Researcher: An arginine stands out on one strand of our target, a MoaF-related domain-containing protein. The binder is a nanobody, numbered sequentially along its chain.

The target is: MHYPMIGKKYLVRFPTMSFILHFISETKLQFIVEKSPDLPSGSSHIVDITIQPLRDEIFLVSWQEASGNTVVHIEDFKNHEMHAFLTMKDLSFVRQTAPLIEQE

The starting nanobody is: QVQLQESGGGLVQAGGSLRLSCAASGSISGIEDMDWDRQAPGKQRELVATINSAGTIEYADSVKGRFTISRDNAKNTVYLQMNSLKPEDTAVYYCNAVILRRENKYRTYWGQGTQVTVSS

A model of the two together, with the target as the first chain:
Amino acid sequence: MHYPMIGKKYLVRFPTMSFILHFISETKLQFIVEKSPDLPSGSSHIVDITIQPLRDEIFLVSWQEASGNTVVHIEDFKNHEMHAFLTMKDLSFVRQTAPLIEQE
Amino acid sequence: QVQLQESGGGLVQAGGSLRLSCAASGSISGIEDMDWDRQAPGKQRELVATINSAGTIEYADSVKGRFTISRDNAKNTVYLQMNSLKPEDTAVYYCNAVILRRENKYRTYWGQGTQVTVSS
Repeated sequence: MHYPMIGKKYLVRFPTMSFILHFISETKLQFIVEKSPDLPSGSSHIVDITIQPLRDEIFLVSWQEASGNTVVHIEDFKNHEMHAFLTMKDLSFVRQTAPLIEQE
Repeated sequence: QVQLQESGGGLVQAGGSLRLSCAASGSISGIEDMDWDRQAPGKQRELVATINSAGTIEYADSVKGRFTISRDNAKNTVYLQMNSLKPEDTAVYYCNAVILRRENKYRTYWGQGTQVTVSS
């Protein structure tokens, strides 16, 4: 299976938070904070990810953070959109959709 | 090279109004998003308002009903009309734009910011 996102960066913007997602490898993602209520703008975080192909250019990407957050993305590289499902340590649940905007 | 320049900030009494402008200049082939963010001392940068190329608009809850974003695509300019200003609106206001580069890739550009101070 070809993973079109590897080595690339994508801007994702949600109403209260936004990130640049840099797919370092099939198992490592760096997210760079553009805006967040909890994290400083410009901060960088590396997480161990699992990527599962669903079909076409649609992938399920998931990880857990040391903070206790669980993150699931459905990333559609054909239609350039993604769906994010975040469960925070404090039990808050965020469910949002954004375009995948490829960055230079 | 692309540059963004904010203007229209200043000192205003509570209950007053200001209009901010942000003009993008340089080599611009297309702008997807234009945003206004703000940052008060000791706080994280937060979204105030955004408008995309299709005209879809979102506001932070704290400014809904008081602030209006608009955009002039011919001038590559975004505006923020700020009414019923409160002391808690005091911040540096930044514009940013997500601008199309080569091969359908984008780059985000940021202005230097304009100070808005609301006194009681």

How do they meet?

Modeller: The structures and every gain or loss in binding are computed, with no measurement to confirm them. That arginine, R13, forms salt bridges with the binder's D33 and D35 in CDR1, while target K35 pairs with binder D35 and framework D37. CDR3 reaches target L11 and runs along the target's tail, I101 to E104. Each trial is compared with the best design so far, the template.

Researcher: Where does N96->Y, in CDR3, stand relative to the starting design?

Modeller: Ahead in predicted binding, so it becomes the template. The asparagine hydrogen-bonds to target R13; tyrosine instead bonds to target E34 and rests against E34 and K35. Its ring and longer reach probably help, though other contacts shift too. Binder T108 gains a hydrogen bond to target E34 and binder R101 a salt bridge to target E104, while binder L47 leaves target P15 and K35.

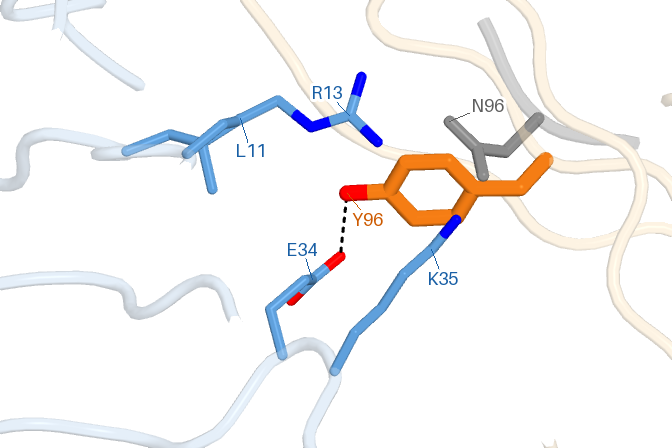
N96->Y beside target L11, R13, E34 and K35, with the old side chain gray, the new one orange and target residues blue. Dashes in these pictures mark polar contacts in a single prediction; a bond that most other predictions lack is treated as absent in the text.

Researcher: With D33->E, does the binder become less sticky?

Modeller: Yes, far less sticky in the prediction. The CDR1 aspartate lies against target R13 and pairs with its charge. Glutamate keeps the charge but adds a carbon, and the variant has no reliable placement, so a spacing problem is only a guess.

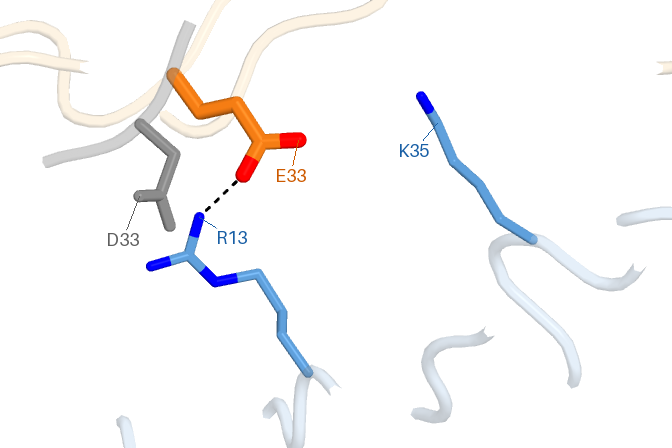
D33->E with target R13 and K35.

Researcher: Would Y96->H be a step backward?

Modeller: Yes, modelled binding worsens sharply. No dependable arrangement emerges with histidine. Its smaller ring may be unable to reproduce tyrosine's hydrogen bond to target E34 while also covering E34 and K35.

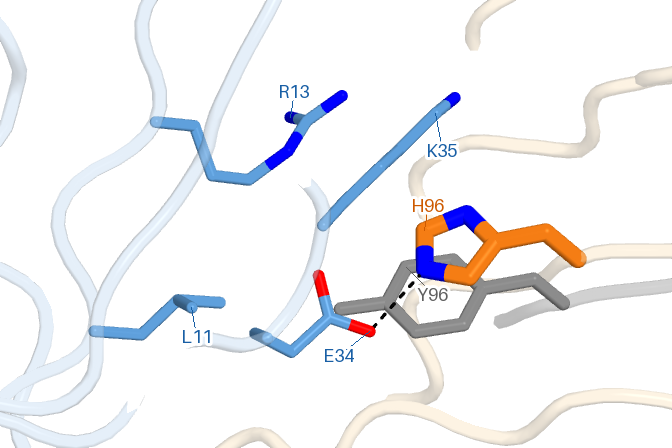
Y96->H with target L11, R13, E34 and K35.

Researcher: Does D35->E give better affinity than the template has?

Modeller: No, much poorer predicted affinity. Glutamate keeps both salt bridges, to target R13 and K35, but binder Y96 loses its packing against target E34 and K35, and binder W110 loses K35. The longer acid seems to disturb its neighbours, outweighing new contacts elsewhere.

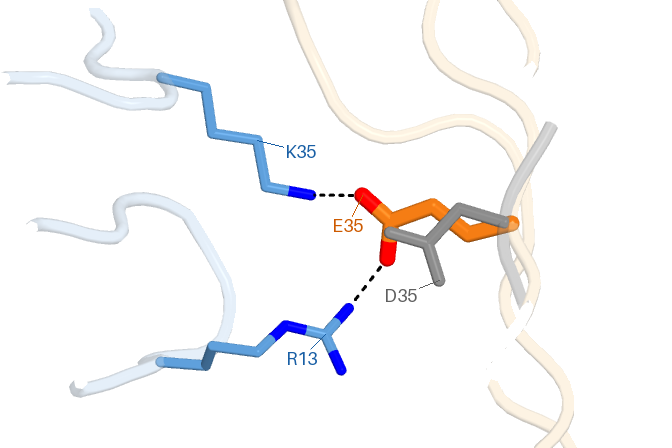
D35->E with target R13 and K35.

Researcher: Sort Y106->F into a bin: stronger binder, weaker binder or no change.

Modeller: A much weaker binder, as computed. This CDR3 tyrosine touches target I101, and its backbone hydrogen-bonds to that of target E102 and E104. Phenylalanine keeps those contacts and adds others, including target Y10, L11 and I20, but the nanobody sits differently. Losing the hydroxyl may favor that other arrangement; more contacts need not mean a better fit.

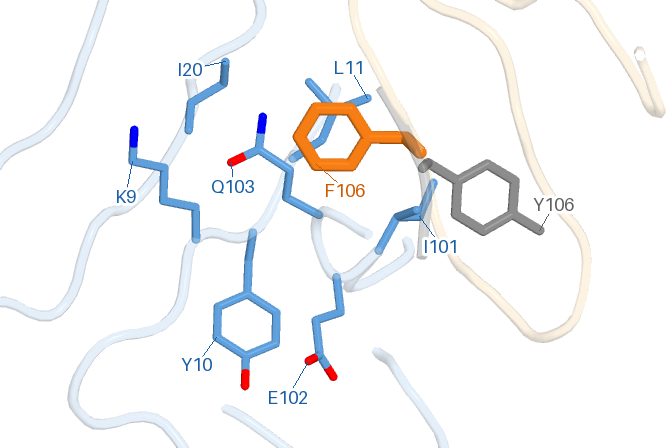
Y106->F with target Y10, L11, I20, I101, E102 and Q103.

Researcher: Where does Y96->R stand against the template?

Modeller: Far behind in predicted binding. Arginine could in principle pair with target E34, tyrosine's hydrogen-bond partner, but the complex cannot be placed with confidence. The nearby positive charges of target R13 and K35 may repel it.

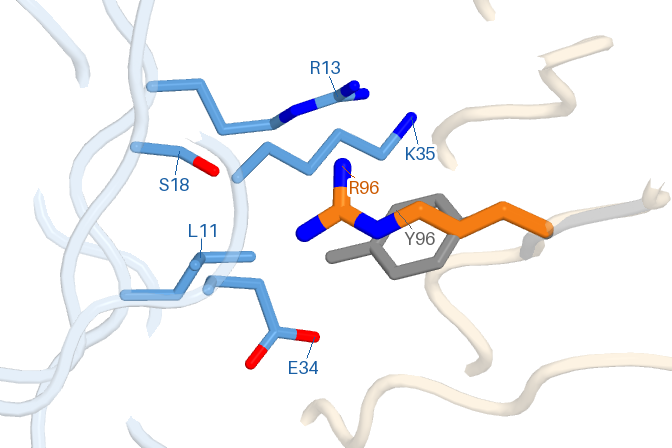
Y96->R laid onto the earlier design's pose, with target R13, E34 and K35.

Researcher: Does Y96->I make the binder less sticky?

Modeller: Yes, it is expected to be far less sticky, and its geometry is uncertain. Isoleucine cannot supply tyrosine's hydrogen bond to target E34, and the result suggests that hydrophobic bulk alone is not enough.

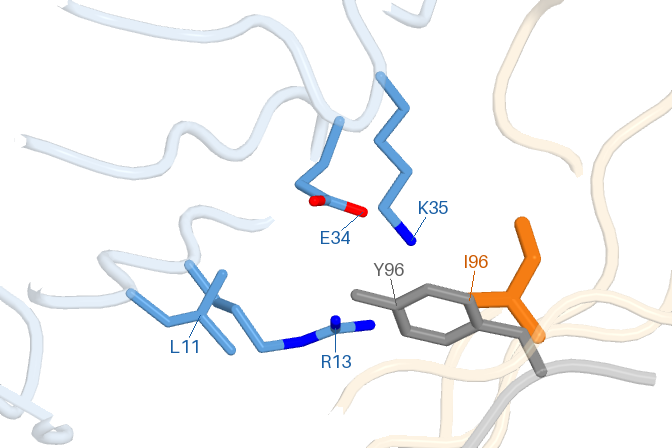
Y96->I with target L11, R13, E34 and K35.

Researcher: Would V98->L, also in CDR3, be a step backward?

Modeller: No, a predicted step forward, and it joins Y96 in the template. Valine touches only target L11, whereas leucine also reaches I101, plausibly linking two hydrophobic spots. Binder Q44 picks up target P37 and L39. Binder Y96 shifts its packing from target K35 to R13, where binder D33 keeps only its salt bridge.

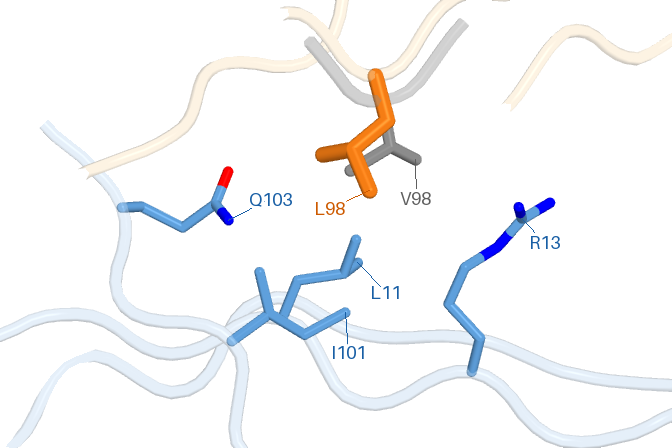
V98->L with target L11, R13, I101 and Q103.

Researcher: Does Y96->M give better affinity than this new template?

Modeller: No, much poorer computed affinity. Tyrosine lies against target R13 and E34 and hydrogen-bonds to E34, while methionine only grazes R13. A flexible chain with no hydroxyl appears to be a poor substitute.

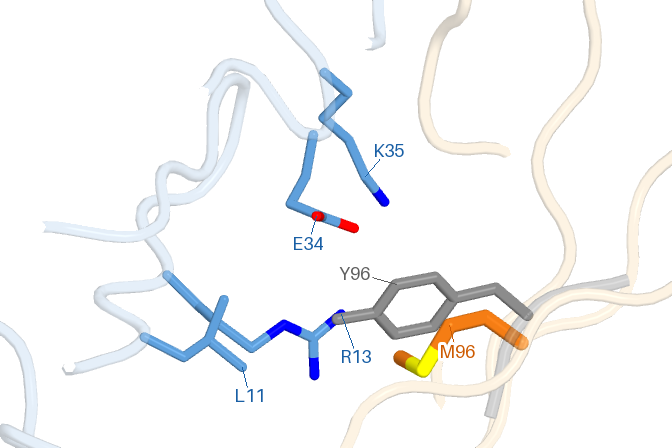
Y96->M with target L11, R13, E34 and K35.

Researcher: Which bin takes T108->W: stronger, weaker or unchanged?

Modeller: Weaker, by a wide predicted margin. The small CDR3 threonine nestles against target E34 and hydrogen-bonds to it. Tryptophan removes the hydroxyl and may crowd the spot, though there is no trustworthy structure to show that.

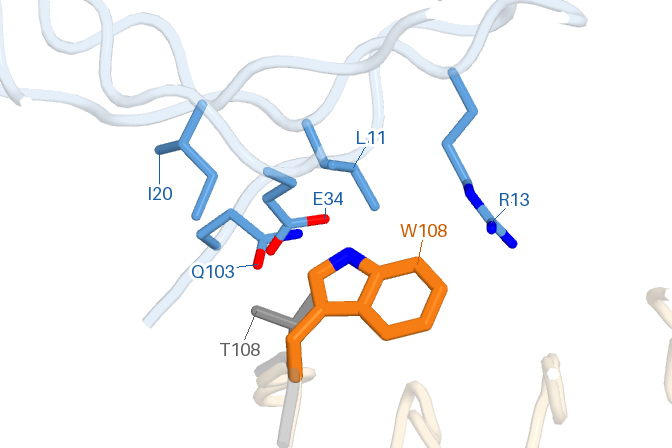
T108->W laid onto the earlier design's pose, with target L11, I20 and E34.

Researcher: Where does the swap R101->K stand?

Modeller: About level in predicted binding, so the template keeps arginine. Both side chains reach from CDR3 to touch target E104, but lysine loses the salt bridge. That pairing seems to contribute little, at least while a positive charge remains.

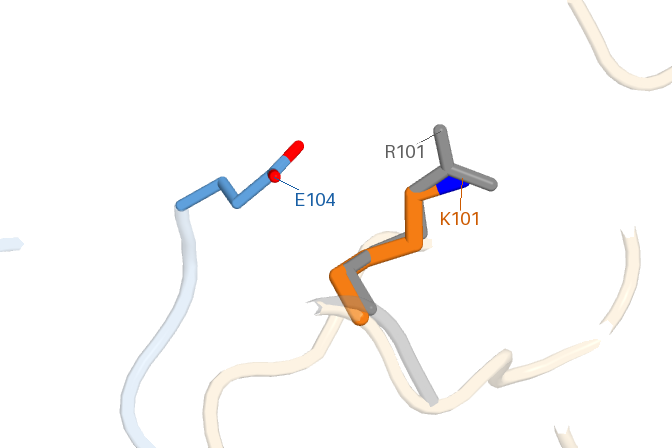
R101->K with target E104.

Researcher: With T108->Y, is the binder less sticky?

Modeller: Yes, far less, by the prediction, and no clear binding arrangement emerges. Tyrosine has a hydroxyl, but holds it much farther out than threonine does. As with tryptophan, the ring may be too large beside target E34.

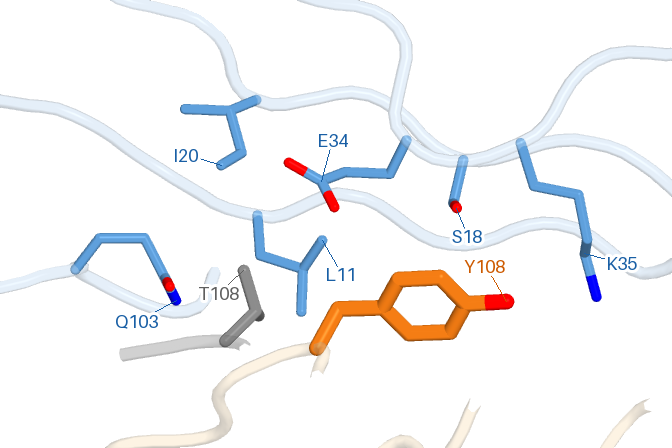
T108->Y with target L11, I20, E34 and K35.

Researcher: Would D35->A set the binder back?

Modeller: Yes, modelled binding falls steeply. Aspartate bridges target R13 and K35, whereas alanine hardly reaches R13. Binder D33 also loses its salt bridge to R13, and although binder D37 gains one, that apparently cannot compensate.

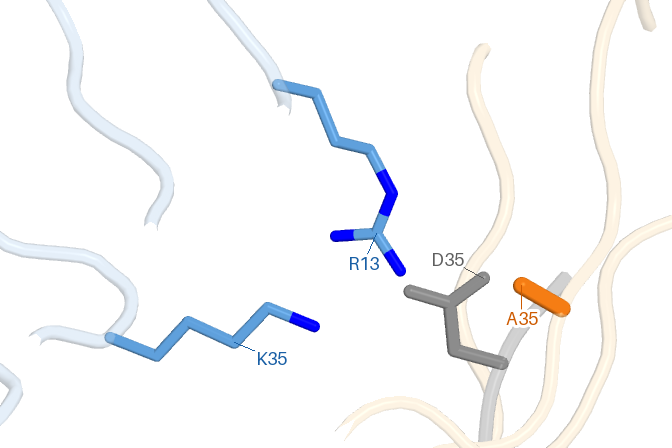
D35->A with target R13 and K35.

Researcher: Does D35->Q improve affinity?

Modeller: No, expected affinity is much poorer, with no reliable placement. Glutamine is polar but lacks the charge that pairs with target R13 and K35. Taken with glutamate and alanine, it suggests that both charge and short length matter here.

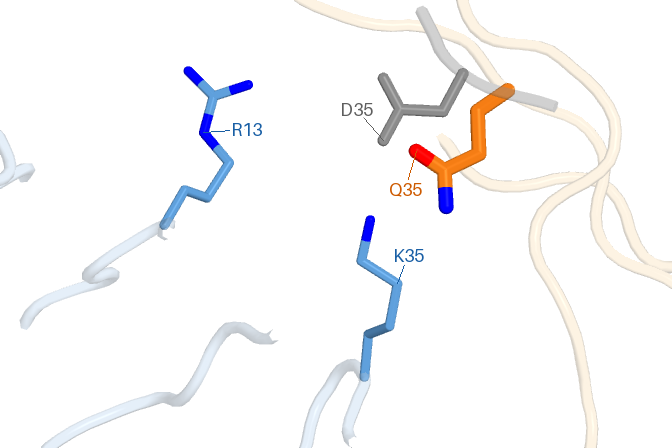
D35->Q with target R13 and K35.

Researcher: How would you sort K105->Y: stronger, weaker or unchanged?

Modeller: Much weaker, as predicted. The CDR3 lysine lies along target E102, Q103 and E104 and forms a salt bridge with E102. The tyrosine variant's contacts are uncertain, but losing a positive charge beside this acidic tail is a plausible cause.

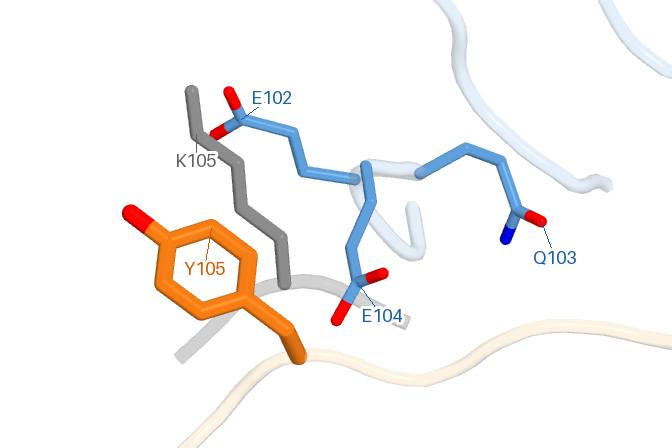
K105->Y with target E102, Q103 and E104.

Researcher: Where does Y106->R stand relative to the template?

Modeller: Far behind in computed binding. Arginine still touches target I101, but the backbone hydrogen bonds to target E102 and E104 disappear, as does binder K105's salt bridge. Tyrosine may hold this stretch in register in a way that extra positive charge cannot.

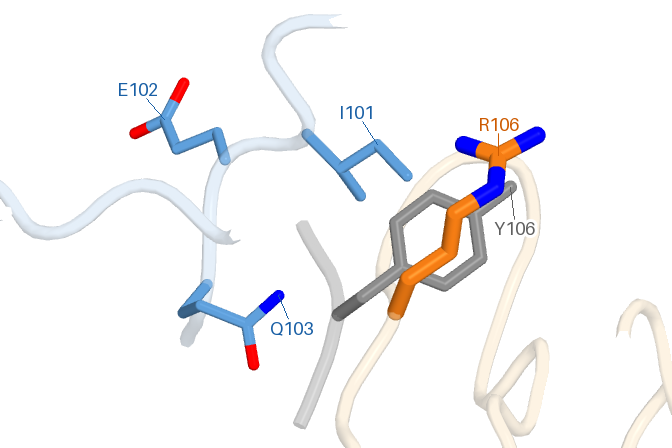
Y106->R with target I101, E102 and Q103.

Researcher: Which design comes out best overall?

Modeller: N96->Y/V98->L, which has a confidently modelled interface and is predicted to bind far better than the start.

Its sequence is: QVQLQESGGGLVQAGGSLRLSCAASGSISGIEDMDWDRQAPGKQRELVATINSAGTIEYADSVKGRFTISRDNAKNTVYLQMNSLKPEDTAVYYCYALILRRENKYRTYWGQGTQVTVSS

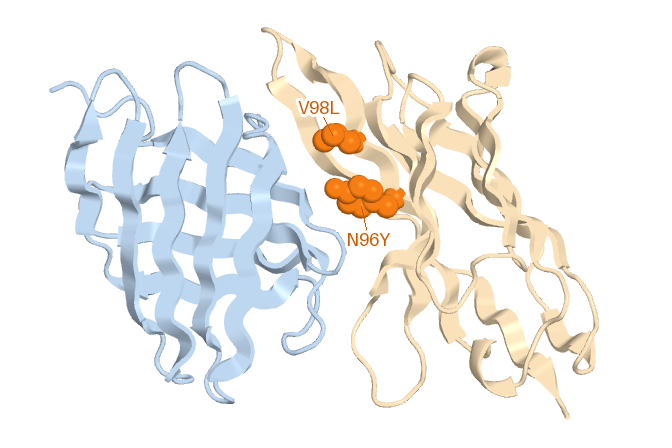
The final complex, with the target pale blue, the binder pale orange and the side chains changed by N96->Y/V98->L as orange spheres.

Researcher: What does this target want from a binder?

Modeller: The predictions favor short acids at binder positions 33 and 35, facing the basic patch of target R13 and K35. Beside target E34, they favor tyrosine at 96 and a small hydrogen-bonding threonine at 108, with leucine at 98 spanning target L11 and I101. Along the target's acidic tail, they favor lysine at 105 and tyrosine at 106, while 101 accepts arginine or lysine.

They argue against lengthening either acid, neutralizing 35, putting large rings at 108, or giving up the lysine at 105 or either tyrosine, even for a close chemical relative.